Biochemist: The target is a DUF2294 family protein from Actinomycetota, possibly just one domain of it. The site lies mostly on its strands.

Target sequence: MPDRHHSSQQSIASEIAALYKSHYGRGPTSVAVHVVPGAVVCILEDVNSPTQASLLRYGAVDVADATHQRLQIGMADEMRSIVERAVGRPVRVYVPGFNAEDGATTDTFLLDPEEFPA

Starting binder: MSEEEEDRFIEALIQLLIRALKGSKEERERIIRILERIEKIYKGKKNKRIRIILKIFLDILRKS

Co-folded model of the target and the binder:
Amino acid sequence: MPDRHHSSQQSIASEIAALYKSHYGRGPTSVAVHVVPGAVVCILEDVNSPTQASLLRYGAVDVADATHQRLQIGMADEMRSIVERAVGRPVRVYVPGFNAEDGATTDTFLLDPEEFPA
Amino acid sequence: MSEEEEDRFIEALIQLLIRALKGSKEERERIIRILERIEKIYKGKKNKRIRIILKIFLDILRKS
Repeated sequence: MPDRHHSSQQSIASEIAALYKSHYGRGPTSVAVHVVPGAVVCILEDVNSPTQASLLRYGAVDVADATHQRLQIGMADEMRSIVERAVGRPVRVYVPGFNAEDGATTDTFLLDPEEFPA
Repeated sequence: MSEEEEDRFIEALIQLLIRALKGSKEERERIIRILERIEKIYKGKKNKRIRIILKIFLDILRKS
């Protein structure tokens, strides 16, 4: 059996992709999860729904951005829970990022500082 | 650039973002300038993923 030290990255990628699919009707084509000191950053590609793609085609970039931002805000608690379960540390701040024209999203989760014995 | 090299570079960009989000206004402004120079280097290059990430990170930092 493979060593599952990377299992938190895999579960975050899978669960966040599924969450986006449930709200957008299709999943992203790529999910990259980066666990770094003090943060988890998820980079998702091709996340535009068909409606958002139509808005972009007709030049309504601001509406496509606003719609995606509101969905990110709405999903934030669920995404925080996914990350917290996977890494075992509380998420202090969620920072959404999105570019409608490229259909790319970043979900940044700043973690609480670890407490260390003196 | 290989996929491994690209991923390492993206992780370095992530570290800059995290440093800026946690840092002072002066540190954030310094990191914005660094990212803008990198964005200029990658303008017109084939590295689409890096260009997209730079756009998003700059947008995050300019709004904060």

Structural biologist: All structures and binding outcomes here are computed, not measured. The binder's first helix lies against the target's His34, Val41 and Leu110, while its third reaches Ile43, Glu45 and the stretch from Gly97 to Thr106.

Biochemist: What does glutamate in place of the binder's Gln15 do to the interaction?

Structural biologist: It is predicted to loosen it. Neither side chain steadily touches the target, though the binder's Ile14 loses the target's Val36. The starting binder remains our working design.

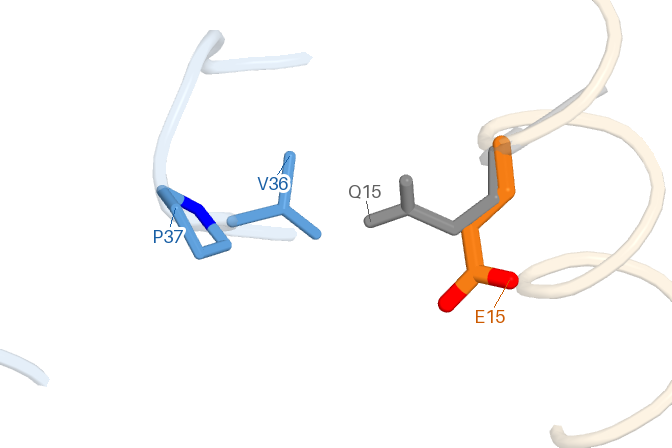
Glutamate in place of Gln15 near the target's Val36 and Pro37, with old side chains gray, new ones orange and target residues blue. Only one of the repeated predictions is pictured each time, with dashes for its possible hydrogen bonds; the discussion ignores those that don't recur across predictions.

Biochemist: If I combine that glutamate with tyrosine in place of Leu21, lysine in place of Arg49 and serine in place of Asp59, does binding go down?

Structural biologist: No, predicted binding goes up, and this becomes the working design. Tyr21 keeps leucine's contact with the target's Leu110 and adds Val95, plausibly covering more hydrophobic surface. Lys49 loses arginine's salt bridge to the target's Glu45, and Ser59 makes no steady contact. No single change can take the credit.

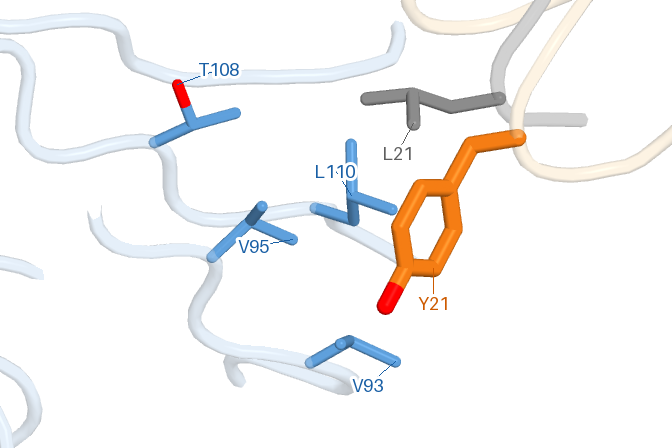
Tyrosine in place of Leu21, with the target's Val95 and Leu110.

Biochemist: Would a design with threonine in place of Asp7, lysine in place of Phe57 and valine in place of Ile60 be preferred?

Structural biologist: No, the working design is predicted to bind better. Lys57 gains hydrogen bonds to the target's Thr106, Thr108 and Val95 backbone. But Thr7 only grazes the target's His34, and the shorter Val60 draws back from Val95 and Gly97, perhaps outweighing those bonds.

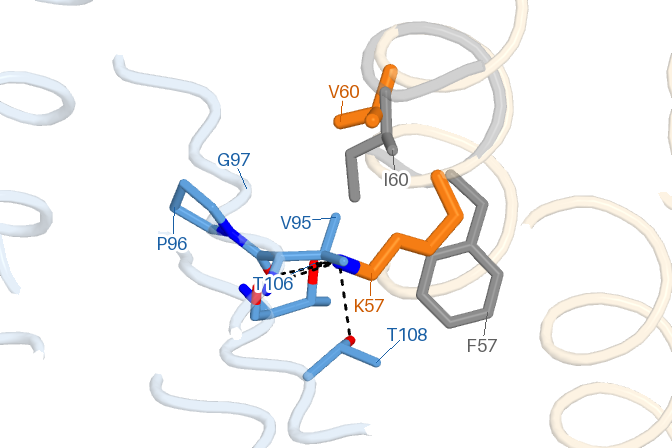
Lysine in place of Phe57 and valine in place of Ile60, with the target's Val95, Gly97, Thr106 and Thr108.

Biochemist: Would it hurt to put methionine in place of Ile10, leucine in place of both Ile18 and Ile53, and glutamate in place of Ile56?

Structural biologist: Yes, it's predicted to hurt badly. The first three keep their partners. Ile56 nestles among the target's Gly97 to Asn99 and Ala104 to Thr106, whereas glutamate retains only Gly97 and Thr106. A negative charge may be costly in that sheltered spot.

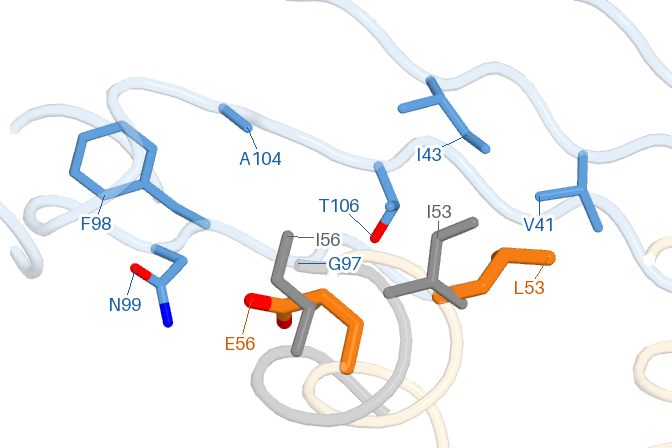
Glutamate in place of Ile56 and leucine in place of Ile53, with the target's Ile43, Gly97 and Thr106.

Biochemist: What happens with leucine in place of both Ile10 and Ile52, and threonine in place of Ile60?

Structural biologist: The modelled interaction loosens sharply. Leu10 still meets the target's His34, but Leu52 loses Asp102, and the smaller, polar Thr60 merely brushes Val95. The binder's Ile56 also sheds contacts, suggesting the third helix sits less snugly.

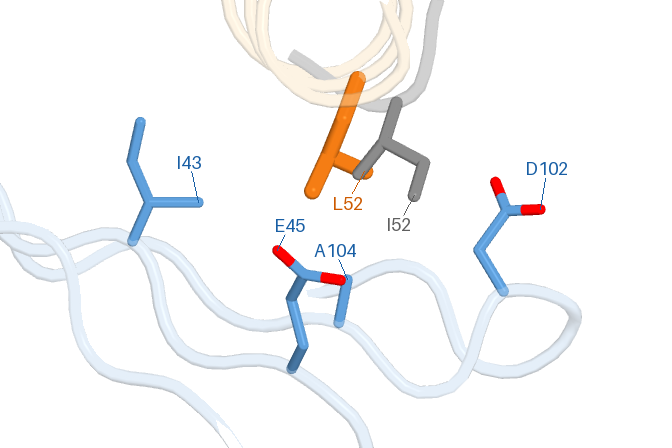
Leucine in place of Ile52, with the target's Asp102 and Ala104.

Biochemist: With asparagine in place of Ile18, arginine in place of Tyr21, aspartate in place of Lys55 and histidine in place of Phe57, does binding go down?

Structural biologist: Yes, predicted binding drops steeply, and the binder shifts position. Asn18 leaves the target's Gly38 and Ala39, while Arg21 gives up Leu110. Asp55 faces the target's Asp102 with a like charge where lysine made a salt bridge, and His57 has no steady partner. Lost hydrophobic contact and repulsion probably both contribute.

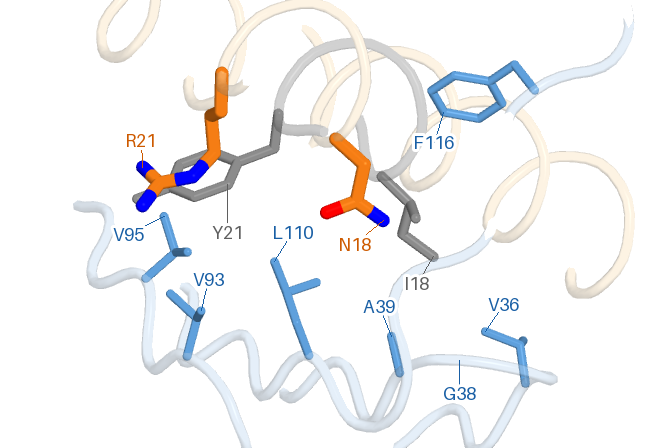
Asparagine in place of Ile18 and arginine in place of Tyr21, with the target's Gly38, Ala39, Val95 and Leu110.

Biochemist: Would you favor tyrosine in place of Glu11, leucine in place of Tyr21, arginine in place of Lys22 and tryptophan in place of Phe57?

Structural biologist: No, neither design is predicted to bind better, so we keep ours. Arg22 hydrogen-bonds to the target's backbone at Gly38 and Leu111, and Trp57 settles against Val41, Ile43 and Thr106. Tyr11, however, loses glutamate's hydrogen bond to the target's His34, so gains and losses may cancel. Leu21 reaches both of tyrosine's partners, so the ring seems dispensable.

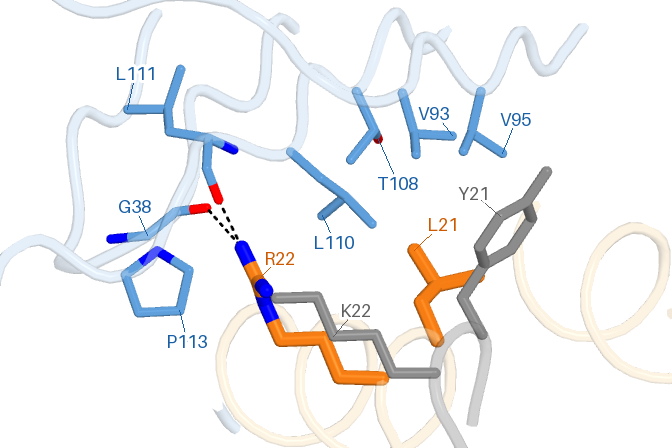
Arginine in place of Lys22 and leucine in place of Tyr21, with the target's Gly38, Val95, Leu110 and Leu111.

Biochemist: Would methionine in place of both Tyr21 and Ile56, with isoleucine in place of Lys22, hurt how the binder sticks?

Structural biologist: Yes, it's expected to hurt. Both methionines keep the old partners, Ile22 just grazes the target's Arg92, and the binder's Ile60 loses the target's Gly97. The contacts explain little here.

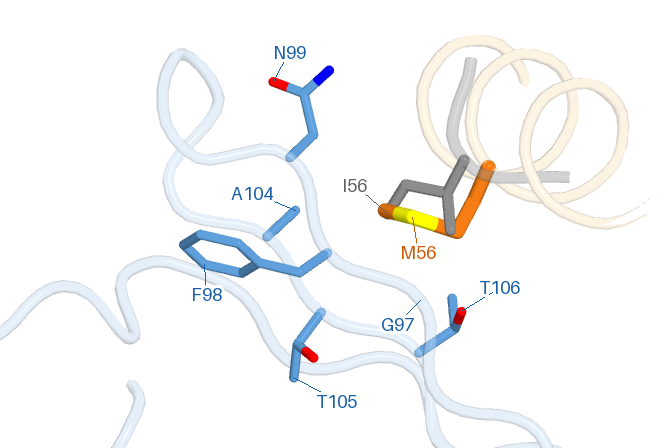
Methionine in place of Ile56, with the target's Gly97 to Asn99 and Ala104 to Thr106.

Biochemist: Tell me what phenylalanine in place of Leu17 does.

Structural biologist: It tightens the predicted interaction, and we carry it forward. Leucine skims the target's Thr108, and the ring also skims Val95. Elsewhere, the binder's Ile52 trades the target's Asp102 for Glu45. The ring may fill space better, but such light contacts leave the cause uncertain.

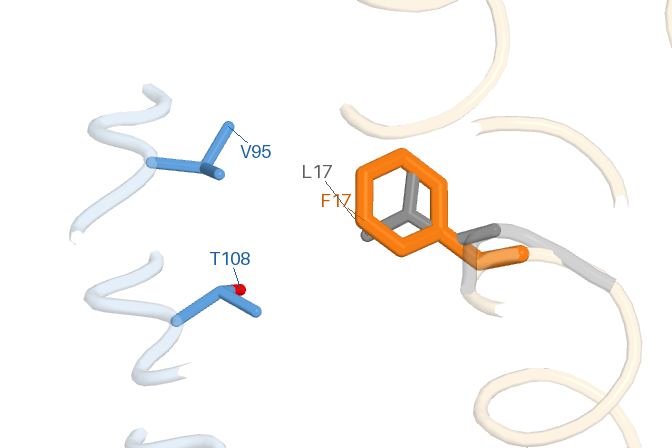
Phenylalanine in place of Leu17, with the target's Val95 and Thr108.

Biochemist: If I introduce asparagine in place of Asp7, does binding go down?

Structural biologist: No, it holds steady in the prediction. Both similarly shaped side chains rest against the target's His34, so the charge appears unimportant. Asp7 stays.

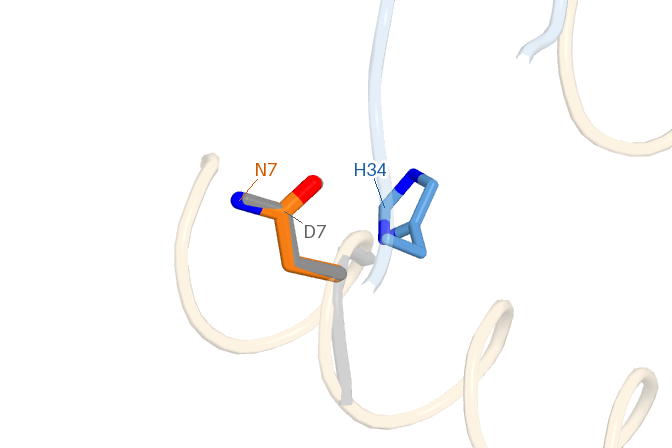
Asparagine in place of Asp7, with the target's His34.

Biochemist: Would isoleucine in place of Glu11, methionine in place of Lys55 and valine in place of Ile56 be preferred?

Structural biologist: No, the working design is predicted to bind far better. Ile11 loses the target's His34, and Met55 touches Asn99 and Asp102 without a salt bridge. Val56 keeps only the target's Gly97 and Thr106, as glutamate did, and is probably too short to fill the spot.

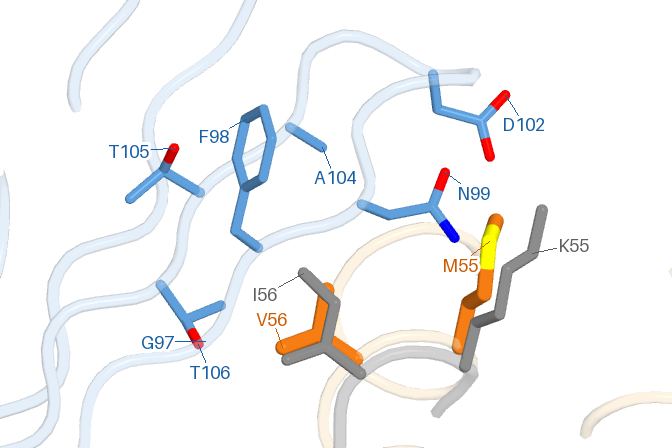
Valine in place of Ile56 and methionine in place of Lys55, with the target's Gly97, Asn99, Asp102 and Thr106.

Biochemist: Would it hurt to have aspartate in place of Glu4, histidine in place of Ile18, glutamate in place of Lys55 and isoleucine in place of Phe57?

Structural biologist: Yes, severely, by the prediction. The binder finds no reliable placement, so its new contacts can't be read. Disturbing Ile18's fit against the target's Gly38 and Ala39, or putting an acid near Asp102, could contribute.

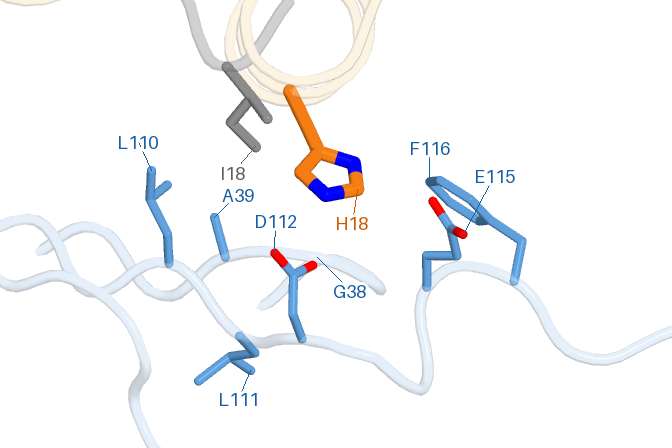
Histidine in place of Ile18, with the target's Gly38, Ala39 and Leu110.

Biochemist: What does proline in place of Lys55 do to the interaction?

Structural biologist: Nothing notable; the modelled interaction holds, and Lys55 stays. The salt bridge to the target's Asp102 disappears, while the binder's Lys49 gains one with Glu45. The lost bridge therefore looks expendable, though proline generally strains a helix.

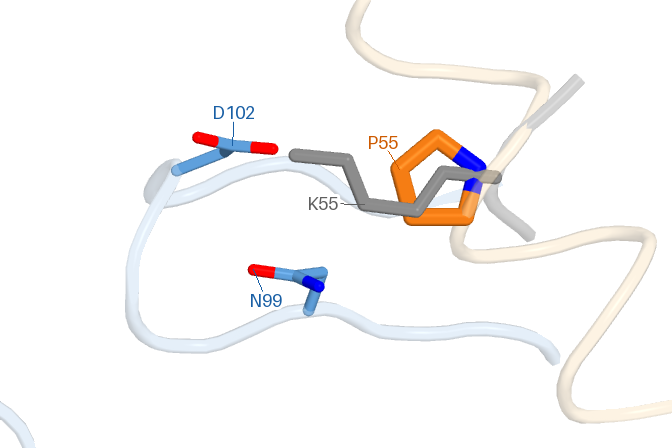
Proline in place of Lys55, with the target's Asn99 and Asp102.

Biochemist: And with tryptophan in place of Ile18, does binding go down?

Structural biologist: Yes, computed binding falls a long way. Isoleucine lies against the target's Gly38 and Ala39, but tryptophan keeps only Gly38. This lone change suggests the bulky ring fits poorly beside that turn.

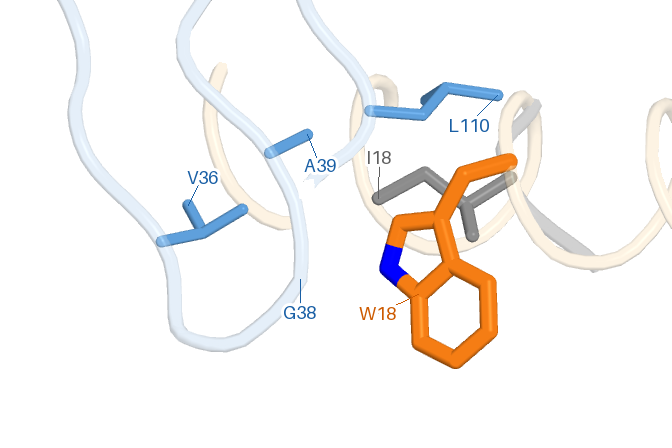
Tryptophan in place of Ile18, with the target's Gly38 and Ala39.

Biochemist: Would you prefer arginine in place of Lys48, threonine in place of Lys55 and histidine in place of Ile56?

Structural biologist: Yes, it is predicted to bind better and becomes the working design. Arg48 keeps lysine's salt bridge to the target's Glu45, adds one to Asp46 and hydrogen-bonds to the Asp102 backbone. His56 retains most of isoleucine's contacts while hydrogen-bonding to the target's Asp102 and Thr106. Thr55 gives up its predecessor's salt bridge. The new bonds plausibly suit this acidic, polar patch, though their contributions can't be separated.

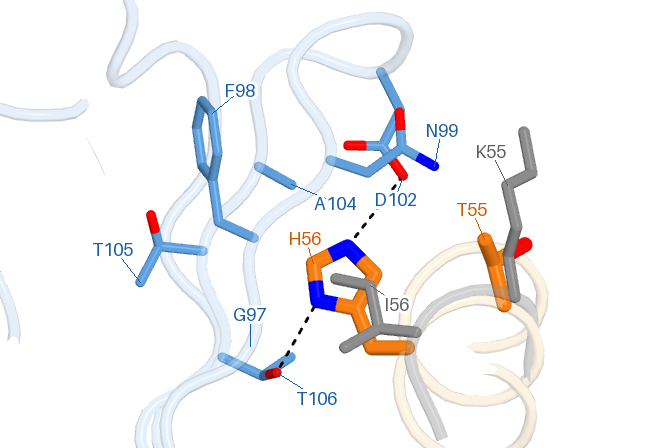
Histidine in place of Ile56 and threonine in place of Lys55, with the target's Asn99, Asp102 and Thr106.

Biochemist: Would glutamine in place of Glu11, isoleucine in place of Phe17 and valine in place of Ile18 hurt?

Structural biologist: Yes, the predicted loss is large. Gln11 trades the target's His34 for a backbone hydrogen bond to Val35. Ile17 has no steady contact, and Val18 only skims the target's Gly38 and Ala39. The two smaller side chains may leave gaps.

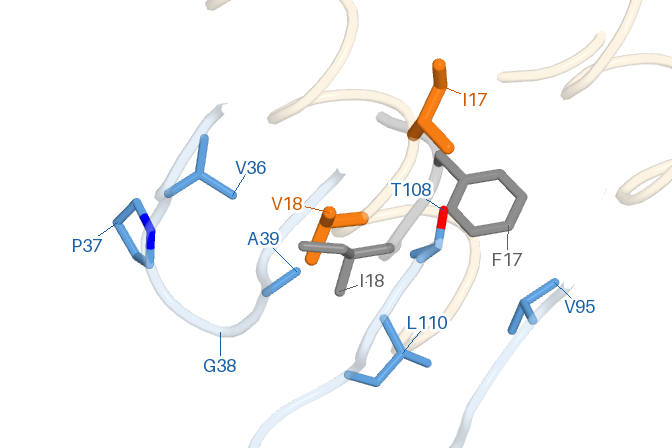
Valine in place of Ile18 and isoleucine in place of Phe17, with the target's Gly38, Ala39, Val95 and Thr108.

Biochemist: What about methionine in place of Ile18, leucine in place of Lys49 and tyrosine in place of Ile53?

Structural biologist: They loosen the predicted interaction despite new contacts. Met18 adds the target's Val36 and Leu110, and Tyr53 hydrogen-bonds to His34. But Leu49 cannot form lysine's salt bridge to the target's Glu45, and the binder's Arg48 loses Asp46, which may offset the gains.

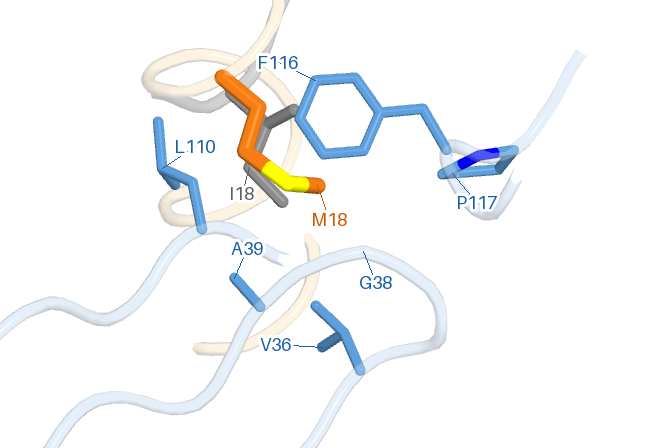
Methionine in place of Ile18, with the target's Val36, Gly38, Ala39 and Leu110.

Biochemist: Which design comes out best?

Structural biologist: The one carrying Glu15, Phe17, Tyr21, Arg48, Lys49, Thr55, His56 and Ser59. It is predicted to bind far better than the start, with a confidently modelled interface.

Final binder: MSEEEEDRFIEALIELFIRAYKGSKEERERIIRILERIEKIYKGKKNRKIRIILTHFLSILRKS

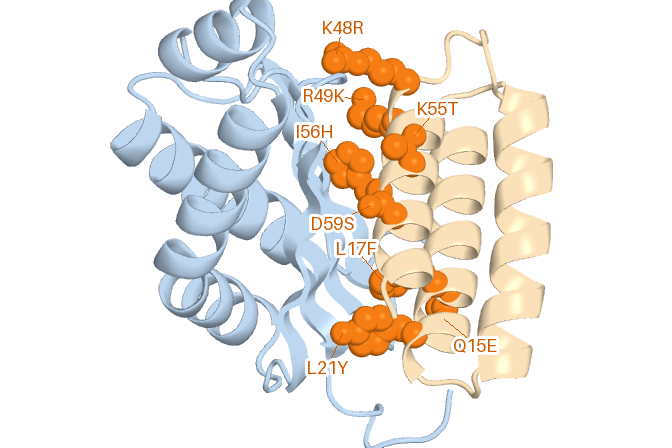
The final complex, with the target pale blue, the binder pale orange and side chains that differ from the start as orange spheres.

Biochemist: So what does this target want from a binder?

Structural biologist: On the first helix, the predictions favor Ile18 against the target's Gly38 and Ala39, Phe17 near Val95, and tyrosine or leucine at position 21 over Leu110. Binder residues 7, 10, 11 and 14 surround the target's His34.

On the third helix, they favor positive side chains at 48 and 49 facing the target's Glu45 and Asp46, and a position 56 that both fills its spot and hydrogen-bonds, as histidine does. Isoleucines at 52, 53 and 60 and Phe57 cover the target's Ile43, Val95 and Val41.

They disfavor replacing Ile18, especially with tryptophan. Acids at 55 or 56 and smaller side chains at 56 or 60 also look worth avoiding, though those appear only alongside other changes.